Researcher: This site on shikimate kinase from Bacillota mixes nonpolar side chains, charged groups and exposed backbone. An antibody Fv that covers it displaces water from all three, so which side chains make that exchange worthwhile?

The target sequence is: MGKNIVLIGFMGTGKSTIGQRLARKLGMIFVDTDREIEKITGMTVAEIFRKHGEKRFRSEEKLLAHKLAQREGLIISCGGGMPLDPENMKVLGENGVIIGLKASPEDVFRRVMRKRHHRPLIDRELTLERLRAMMAEREKYYQCAHITVDTSTHGIEELVHKIILNLKEFCYGKG

The starting Fv is: VH: EVTLKESGPALVKPTQTLTLTCTFSGFKDPLIILYVGWIRQPPGKALEWLANIDGDDVKYYNPSLKNRLTISKDTSKNQVVLTMTNMDPVDTATYYCARVLIRGFTVWGQGTMVTVSS VL: DIQMTQSPSSLSASVGDRVTITCLASEDIFNNLAWYQQKPGKAPKLLIYAASNLESGVPSRFSGSGSGTDYTLTISSLQPEDFATYYCQQLFYQLWTFGGGTKVEIK

Predicted complex (target, then binder):
């Protein structure tokens, strides 16, 4: 496959964990877009927002999408803001297969709340109802996915196997 | 070898609901997600996409028809079902189901002709 | 919605002729375009995907080209079995659309 694999989905759907496992199994290079922007700029995402604002960060996302689309053999884990600009997804989809990772609001809530003390003070009053509404509002931005996979029903190893099998069949299936 | 076959009524009266079934076979691995679409073609006219469904129950509908269409999957029977409400004579067409891959509609059923008349 | 305008709507040609069919998208579809062949009474058959790649088993006289909004199907030397109707289809967004079709008839 001369194309990239692009992972999108709401926070807590396992993009980085799944992406790293896929890259290992497929002999591909894993890229996390937020971390790549941090490497390029020399600043954390938080520092970019604080010192330069959200508009600057969105500009960095757009530049990175164009840069990554010129390469091959990448597993690209998109930060949560990348799909909010449809142009980013159009560019990444030119040379890549976009996989939407789906999880139940209950599973996302459990995963997000388990890591609560490791996160910045973003929102202390997150409830399942608010999370469900946030996920529903974001759903339209994930409709660009070529393949959608539910991450709530399998262990990580089975899930990675299912994804690889479906990528091969969807891209190269004889029927 | 993957095969698909449409089934349903040949004749439907105006205002009635059409229910079409796509039966598929030839899949070797139960972990493979089946992506299926429905397309129709009025006699002598162009192809019109109706709806797609994947194995994780993600559904897409032609915006001009979305209030009339429902697509669903019956995994116990290896079937995808399309329902279209409030049928009208202009809906007279051959209805196809087809497998969706990144390349497009790669395997088509033979089609089923549905006539809508009194 | 991405609209697909296909031209001509019909054409007459002789065996051996070079045939060219065009498809215009209302916005950039980034080579996410397929071509289908349909013979009377039969289901369509995929010929070309991703604008220029031949599906397995398709004769090399068929070729696809174009980018952006403008795409072309070419049959380099028309054969008797090529008299059919041809459709383009955009696959860029999940809301897929077909062109209006081009009927290729014997002159």
């Amino acid at each position: 496959m001369g194309k990239n694999i692009v992972l999108i989905g709401f926070m807590g759907t396992g993009k980085s964990t799944i992406g790293q496992r896929l890259a290992r199994k497929l002999g591909m290079i894993f890229v996390d877009t937020d971390r790549e922007i941090e490497k390029i700029t020399g600043m954390t995402v938080a520092e970019i927002f604080r010192k330069h604002g959200e508009k600057r960060f969105r500009s960095e996302e757009k530049l990175l999408a164009h840069k990554l689309a010129q390469r091959e053999g990448l597993i690209i884990s998109c930060g949560g803001g990348m799909p909010l600009d449809p142009e980013n997804m159009k560019v990444l989809g030119e040379n890549g297969v976009i996989i939407g990772l789906k999880a139940s609001p209950e599973d996302v809530f459990r995963r997000v709340m388990r890591k609560r003390h490791h996160r910045p003070l973003i929102d202390r009053e997150l409830t399942l109802e608010r999370l469900r509404a946030m996920m529903a509002e974001r759903e339209k931005y994930y409709q660009c996915a070529h393949i959608t996979v539910d991450t709530s029903t399998h262990g990580i190893e089975e899930l990675v196997h299912k994804i690889i099998l479906n990528l091969k069949e969807f891209c190269y299936g004889k029927g | 070898e993957v095969t698909l076959k449409e089934s349903g009524p040949a004749l439907v009266k105006p205002t009635q609901t059409l229910t079409l079934t796509c039966t598929f076979s030839g899949f070797k691995d139960p972990l493979i997600i089946l992506y299926v679409g429905w397309i129709r073609q009025p006699p002598g006219k162009a192809l019109e996409w109706l709806a797609n469904i994947d194995g994780d129950d993600v559904k897409y509908y032609n915006p001009s028809l979305k209030n009339r269409l429902t697509i669903s999957k019956d995994t116990s029977k290896n079937q995808v079902v399309l329902t279209m409400t409030n049928m009208d004579p202009v809906d007279t067409a051959t209805y196809y189901c087809a497998r969706v891959l990144i390349r497009g509609f790669t395997v088509w059923g033979q089609g089923t002709m549905v006539t809508v008349s009194s | 919605d991405i609209q697909m305008t296909q031209s001509p709507s019909s054409l007459s040609a002789s065996v051996g002729d070079r045939v060219t069919i065009t498809c215009l998208a209302s916005e950039d579809i980034f080579n996410n375009l397929a071509w289908y062949q349909q013979k009377p009474g039969k289901a369509p058959k995929l010929l070309i995907y991703a604008a220029s790649n031949l599906e397995s088993g398709v004769p090399s006289r068929f070729s696809g080209s174009g980018s952006g909004t403008d795409y072309t199907l070419t049959i380099s030397s028309l054969q008797p079995e090529d008299f059919a109707t041809y459709y383009c289809q955009q696959l860029f967004y999940q809301l897929w659309t077909f062109g209006g079709g081009t009927k290729v008839e014997i002159k």

Modeller: Everything said here about structures and binding comes from computational prediction rather than measurement. Antibody residues carry the prefix VH or VL, numbered sequentially along each chain, and unprefixed residues belong to the target. Each step is compared with the incumbent, the best design so far.

Researcher: The first step is VH L101K. That CDR-H3 leucine rests against F170 and G173. What does lysine do?

Modeller: It is predicted to bind worse, and no reliable pose emerges to show its contacts. A charged amine is probably a poor substitute for leucine beside an aromatic ring. The starting design remains the incumbent.

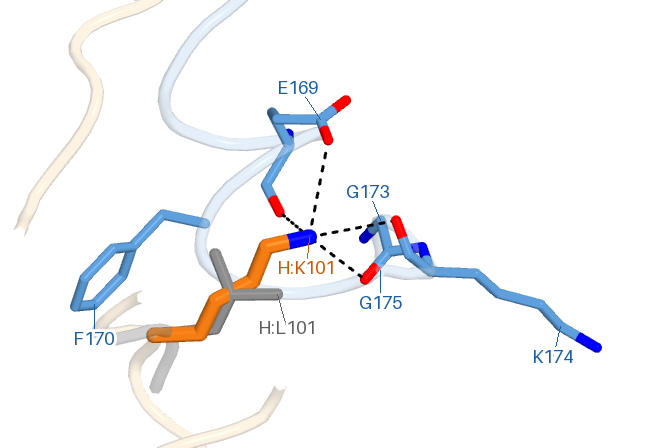
VH L101K near F170 and G173, with the old side chain in gray, the new one in orange and target residues in blue. The close-ups each come from a single predicted structure, whose polar contacts are dashed; the text follows the consensus of the predictions, so the two can differ.

Researcher: What about VL F30R + VL Q94S? The CDR-L1 phenylalanine lies against K90 and E94, and the CDR-L3 glutamine hydrogen bonds to the backbone of A145.

Modeller: The pair underperforms in silico, and its placement is uncertain. Arginine might repel K90, or serine might be too short to reach A145, but the effects cannot be separated.

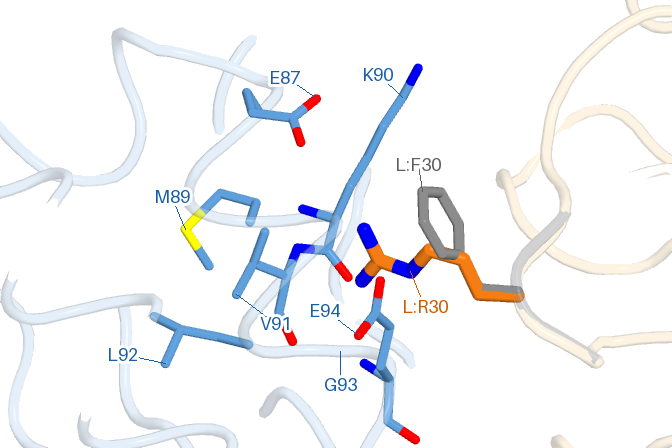
VL F30R near K90 and E94, with the variant overlaid on the earlier design's pose.

Researcher: VH Y35F removes a hydroxyl in CDR-H1. The tyrosine touches I147 and hydrogen bonds to the backbone of T148, both in a strand.

Modeller: This mutation is predicted to be beneficial and is carried forward. The phenylalanine contacts F170. Without the hydroxyl, the ring may be freer to settle against that nonpolar neighbour, which could outweigh the lost hydrogen bond.

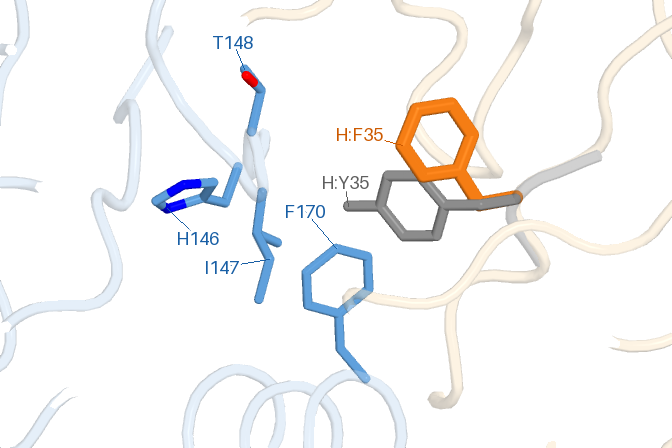
VH Y35F beside I147, T148 and F170.

Researcher: VH I102V shortens a CDR-H3 side chain by one carbon. The isoleucine sits against F170 and C171, and its backbone hydrogen bonds to that of F170.

Modeller: Valine is predicted to bind far worse, with no dependable pose. It has the same backbone groups, so the likelier explanation is that a smaller side chain fills this space less well.

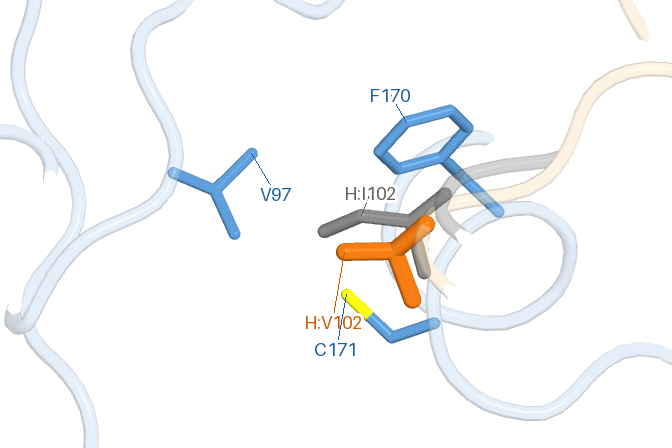
VH I102V with V97, F170 and C171.

Researcher: In the same loop, VH T106 hydrogen bonds to the backbone of G175, where the target sequence ends. How does VH T106L fare?

Modeller: It underperforms by a wide margin in silico. Its contacts are unresolved, but leucine has no hydroxyl to offer that polar chain end, which plausibly accounts for the loss.

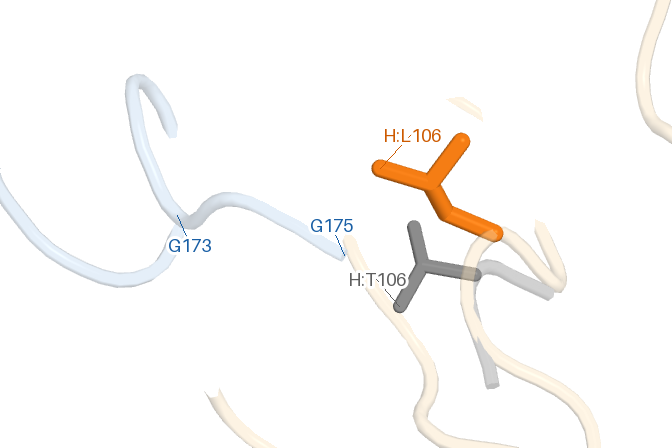
VH T106L near G173 and G175.

Researcher: VH L101N puts an uncharged amide in place of the leucine on F170 and G173.

Modeller: That is predicted to be strongly deleterious, and the complex has no well-defined arrangement. Asparagine is fairly close to leucine in size, so its polarity is the more likely difficulty.

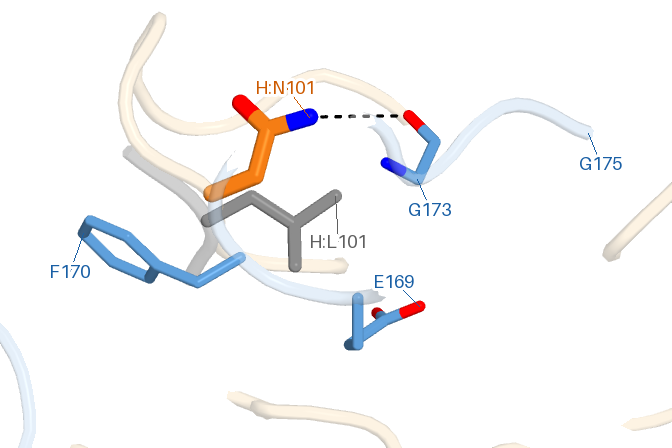
VH L101N beside E169, F170 and G173.

Researcher: Consider VH L31Q + VL F92W. The CDR-H1 leucine hydrogen bonds to N166 through its backbone, while the CDR-L3 phenylalanine leans on K90.

Modeller: Predicted binding is much worse, without a trustworthy pose. Glutamine could keep a backbone bond, so that contact does not explain the result. An altered loop shape or the bulk of tryptophan might contribute.

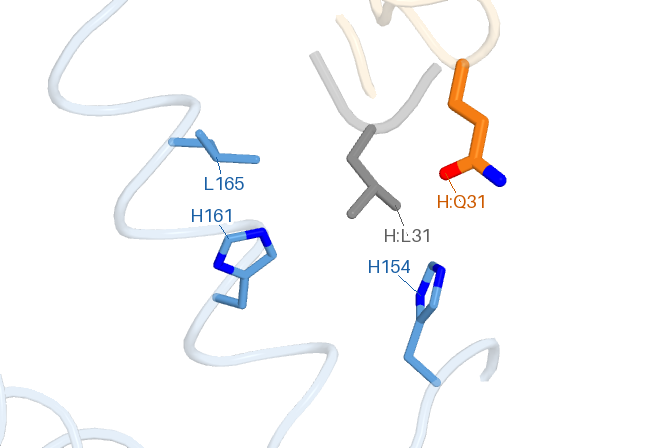
VH L31Q near H161 and L165, with the variant superimposed on the earlier design's pose.

Researcher: VH L101K comes up again, now alongside VH F35. The leucine still contacts F170 and G173.

Modeller: Against this incumbent, lysine underperforms severely in silico and again gives no clear binding geometry. The phenylalanine in CDR-H1 evidently does not make a charge welcome here.

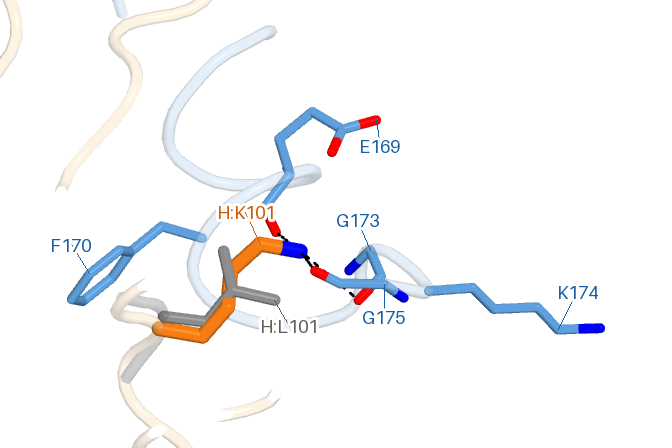
VH L101K with F170, G173 and K174.

Researcher: VH F35Y + VL Y93R restores the hydroxyl to the ring touching F170 and replaces a CDR-L3 tyrosine that contacts K90 and C144.

Modeller: The combination is predicted to bind worse, and its contacts cannot be assigned. That agrees with the earlier preference for VH F35. Arginine near K90 may add repulsion, although this step does not isolate it.

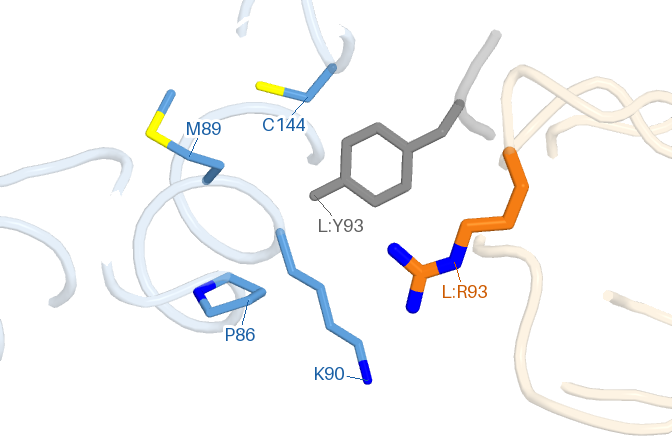
VL Y93R near P86, K90 and C144.

Researcher: VL N32, in CDR-L1, has no consistent contact with the target. What happens with VL N32R?

Modeller: It outperforms the incumbent in silico, so VL R32 is kept along with VH F35. The arginine lies against H146. Its length probably lets it span a gap that asparagine cannot, adding a contact where there is none to sacrifice.

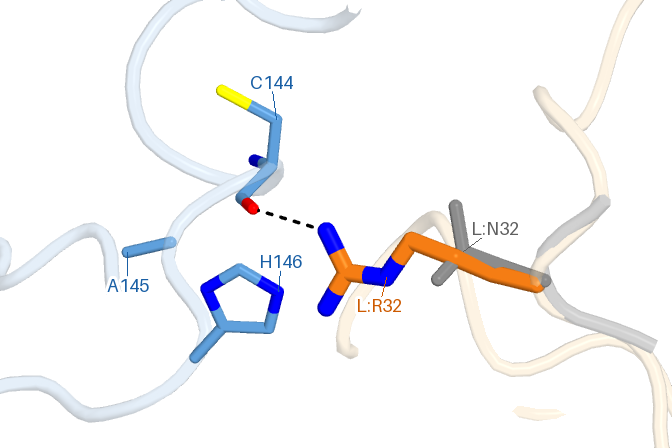
VL N32R beside C144, A145 and H146, with the old binder overlaid on the new pose.

Researcher: Then comes VH G55D + VH I102F. The CDR-H2 glycine has no regular target partner, and the isoleucine has its contacts with F170 and C171, including the backbone bond.

Modeller: Together they are predicted to be highly deleterious, leaving no credible pose. A rigid ring may not fit the isoleucine's space, or losing glycine may strain CDR-H2.

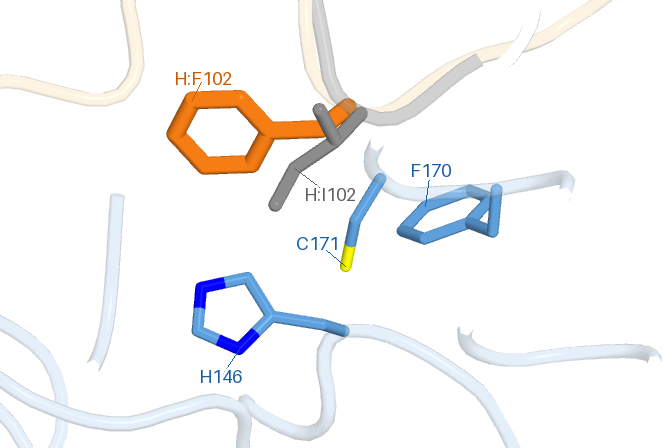
VH I102F near H146, F170 and C171, with the variant placed on the earlier design's pose.

Researcher: And VH R99N + VL F30Y? The CDR-H3 arginine forms a salt bridge with E169 and a hydrogen bond to the backbone of K174. The phenylalanine touches K90.

Modeller: This variant is predicted to bind much worse and cannot be positioned reliably. Asparagine lacks both the charge and the reach of arginine, which suggests a cause, though the added tyrosine hydroxyl could also matter.

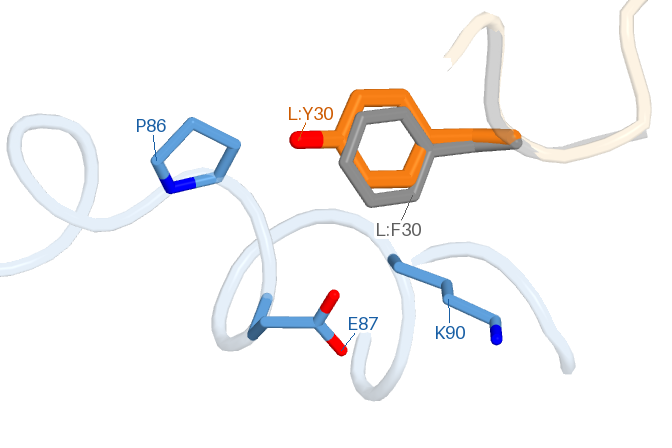
VL F30Y near P86, E87 and K90, with the variant overlaid on the earlier design's pose.

Researcher: VH L101E + VL F92R introduces two charges. The leucine covers F170 and G173, while the phenylalanine now only grazes C144.

Modeller: The pair underperforms heavily in silico, with its geometry undetermined. Burying a carboxylate against F170 would be costly, in keeping with the lysine and asparagine results, but the VL mutation may share the blame.

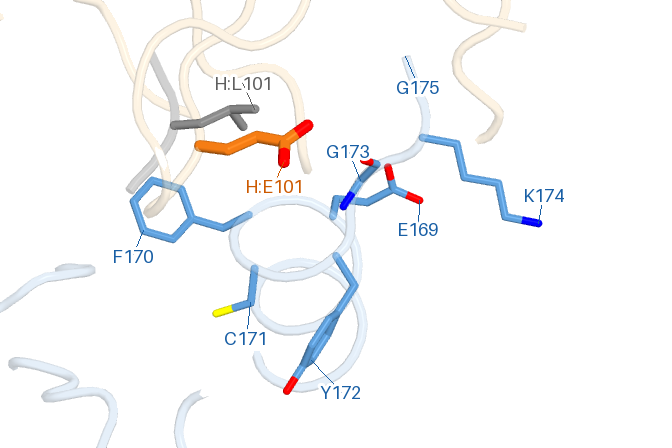
VH L101E among E169, F170 and G173.

Researcher: VH D54Q + VH D56Y replaces two CDR-H2 aspartates. VH D54 just brushes T148. VH D56 forms a salt bridge with K162, touches D150 and hydrogen bonds to its backbone.

Modeller: This design is predicted to bind far better and becomes the incumbent. VH Q54 hydrogen bonds to the backbone of T148, and VH Y56 lies along K162, L165 and N166 on a helix. Elsewhere, VH F27 and VH F35 gain contact with E169 and VH I33 with L165, while VH I32 leaves E169.

Glutamine may reach the strand more easily, and tyrosine may bury enough surface to outweigh the salt bridge. Removing negative charge near D150 could help too. Neither mutation can be credited alone.

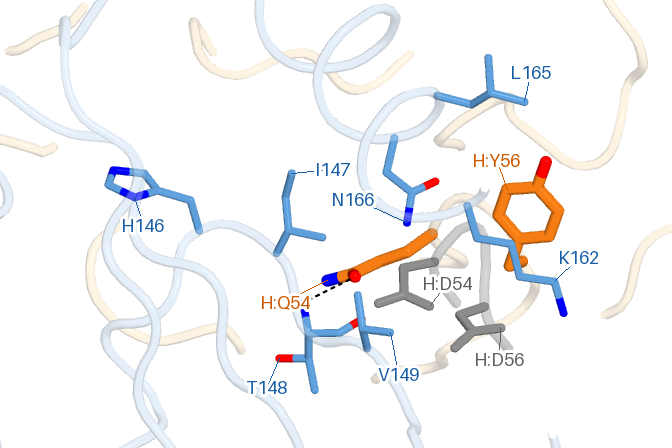
VH D54Q + VH D56Y with T148, K162, L165 and N166.

Researcher: VH L34N changes a CDR-H1 leucine that makes only glancing contact with E169.

Modeller: It is predicted to be strongly deleterious. Asparagine makes no lasting target contact, and its neighbours rearrange: VH F27 loses E169, VH I33 loses L165 and VH F35 loses I147. VH L31 picks up L165, and VH Y56 and VH R99 gain hydrogen bonds to target backbone, apparently without compensating. The leucine may support the loop's shape from within.

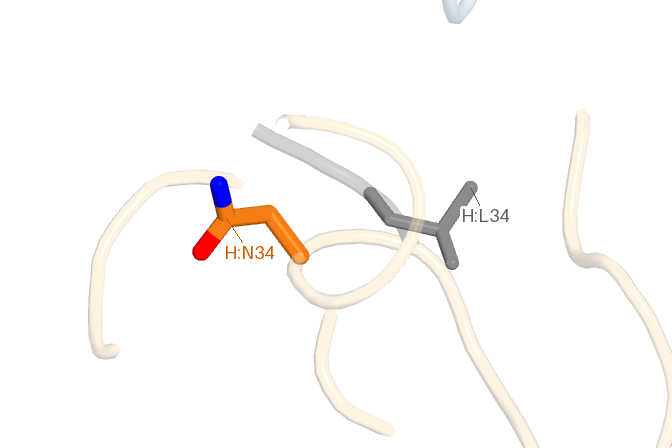
VH L34N with the old binder overlaid on the new pose and no target residue near enough to draw.

Researcher: What of VH G55D + VH I102A? The glycine now skims N166. The isoleucine contacts M1, H146, F170 and C171, and keeps its backbone bond to F170.

Modeller: Predicted binding is far worse, and the pose shifts. VH D55 gains a salt bridge with K162 and a hydrogen bond to the backbone of D150. VH A102 retains the contact and bond with F170 but loses M1, H146 and C171. CDR-H1 also trades contacts, with VH I32 taking over L165 and E169 from VH I33 and VH F27. An underfilled space would fit the valine result, although the aspartate may also drive the shift.

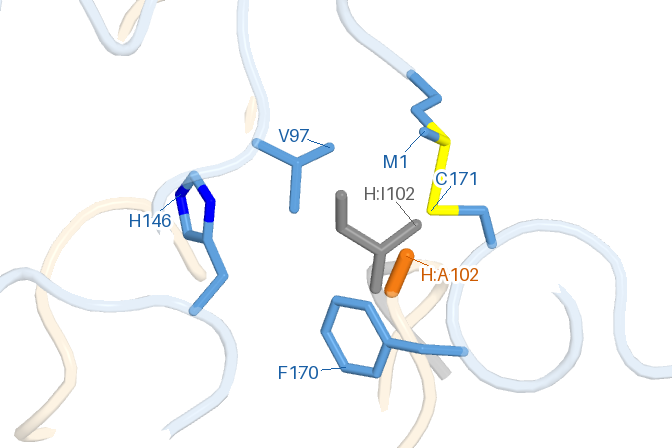
VH I102A with M1, H146, F170 and C171.

Researcher: Which design ranks highest overall?

Modeller: The one carrying VH Y35F + VH D54Q + VH D56Y + VL N32R. It is predicted to bind far better than the start, and its interface is modelled with confidence.

Its sequence is: VH: EVTLKESGPALVKPTQTLTLTCTFSGFKDPLIILFVGWIRQPPGKALEWLANIQGYDVKYYNPSLKNRLTISKDTSKNQVVLTMTNMDPVDTATYYCARVLIRGFTVWGQGTMVTVSS VL: DIQMTQSPSSLSASVGDRVTITCLASEDIFNRLAWYQQKPGKAPKLLIYAASNLESGVPSRFSGSGSGTDYTLTISSLQPEDFATYYCQQLFYQLWTFGGGTKVEIK

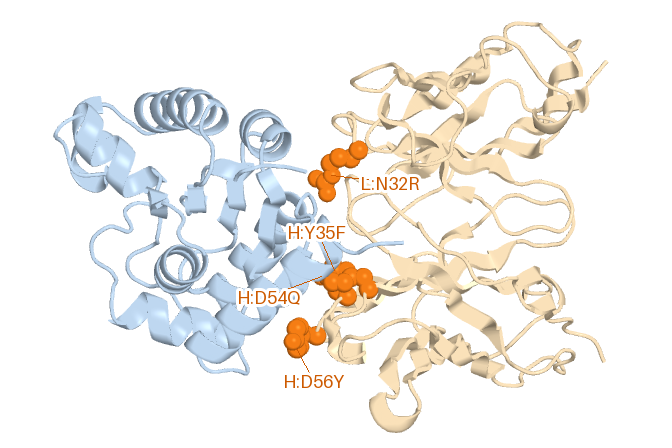
The whole final complex, with the target pale blue, the binder pale orange and side chains that differ from the start as orange spheres.

Researcher: So what does this target want from a binder?

Modeller: The predictions favor a nonpolar cluster around F170, made of VH F35, VH L101 and VH I102. Beside it, they favor polar groups with specific partners: VH R99 for the charge of E169, VH T106 for the backbone of G175, and the long VL R32, which reaches H146 and bonds to the backbone of C144. In CDR-H2 they prefer VH Q54 on the strand together with VH Y56 on the helix. The evidence for that pair, for VH R99 and for the VL aromatics comes only from combined mutations.

They disfavor polar or charged residues at VH L101, a smaller side chain at VH I102, leucine at VH T106 and asparagine at VH L34, even though that last position hardly meets the target. Overall, they favor close nonpolar packing bordered by hydrogen bonds to the target's backbone.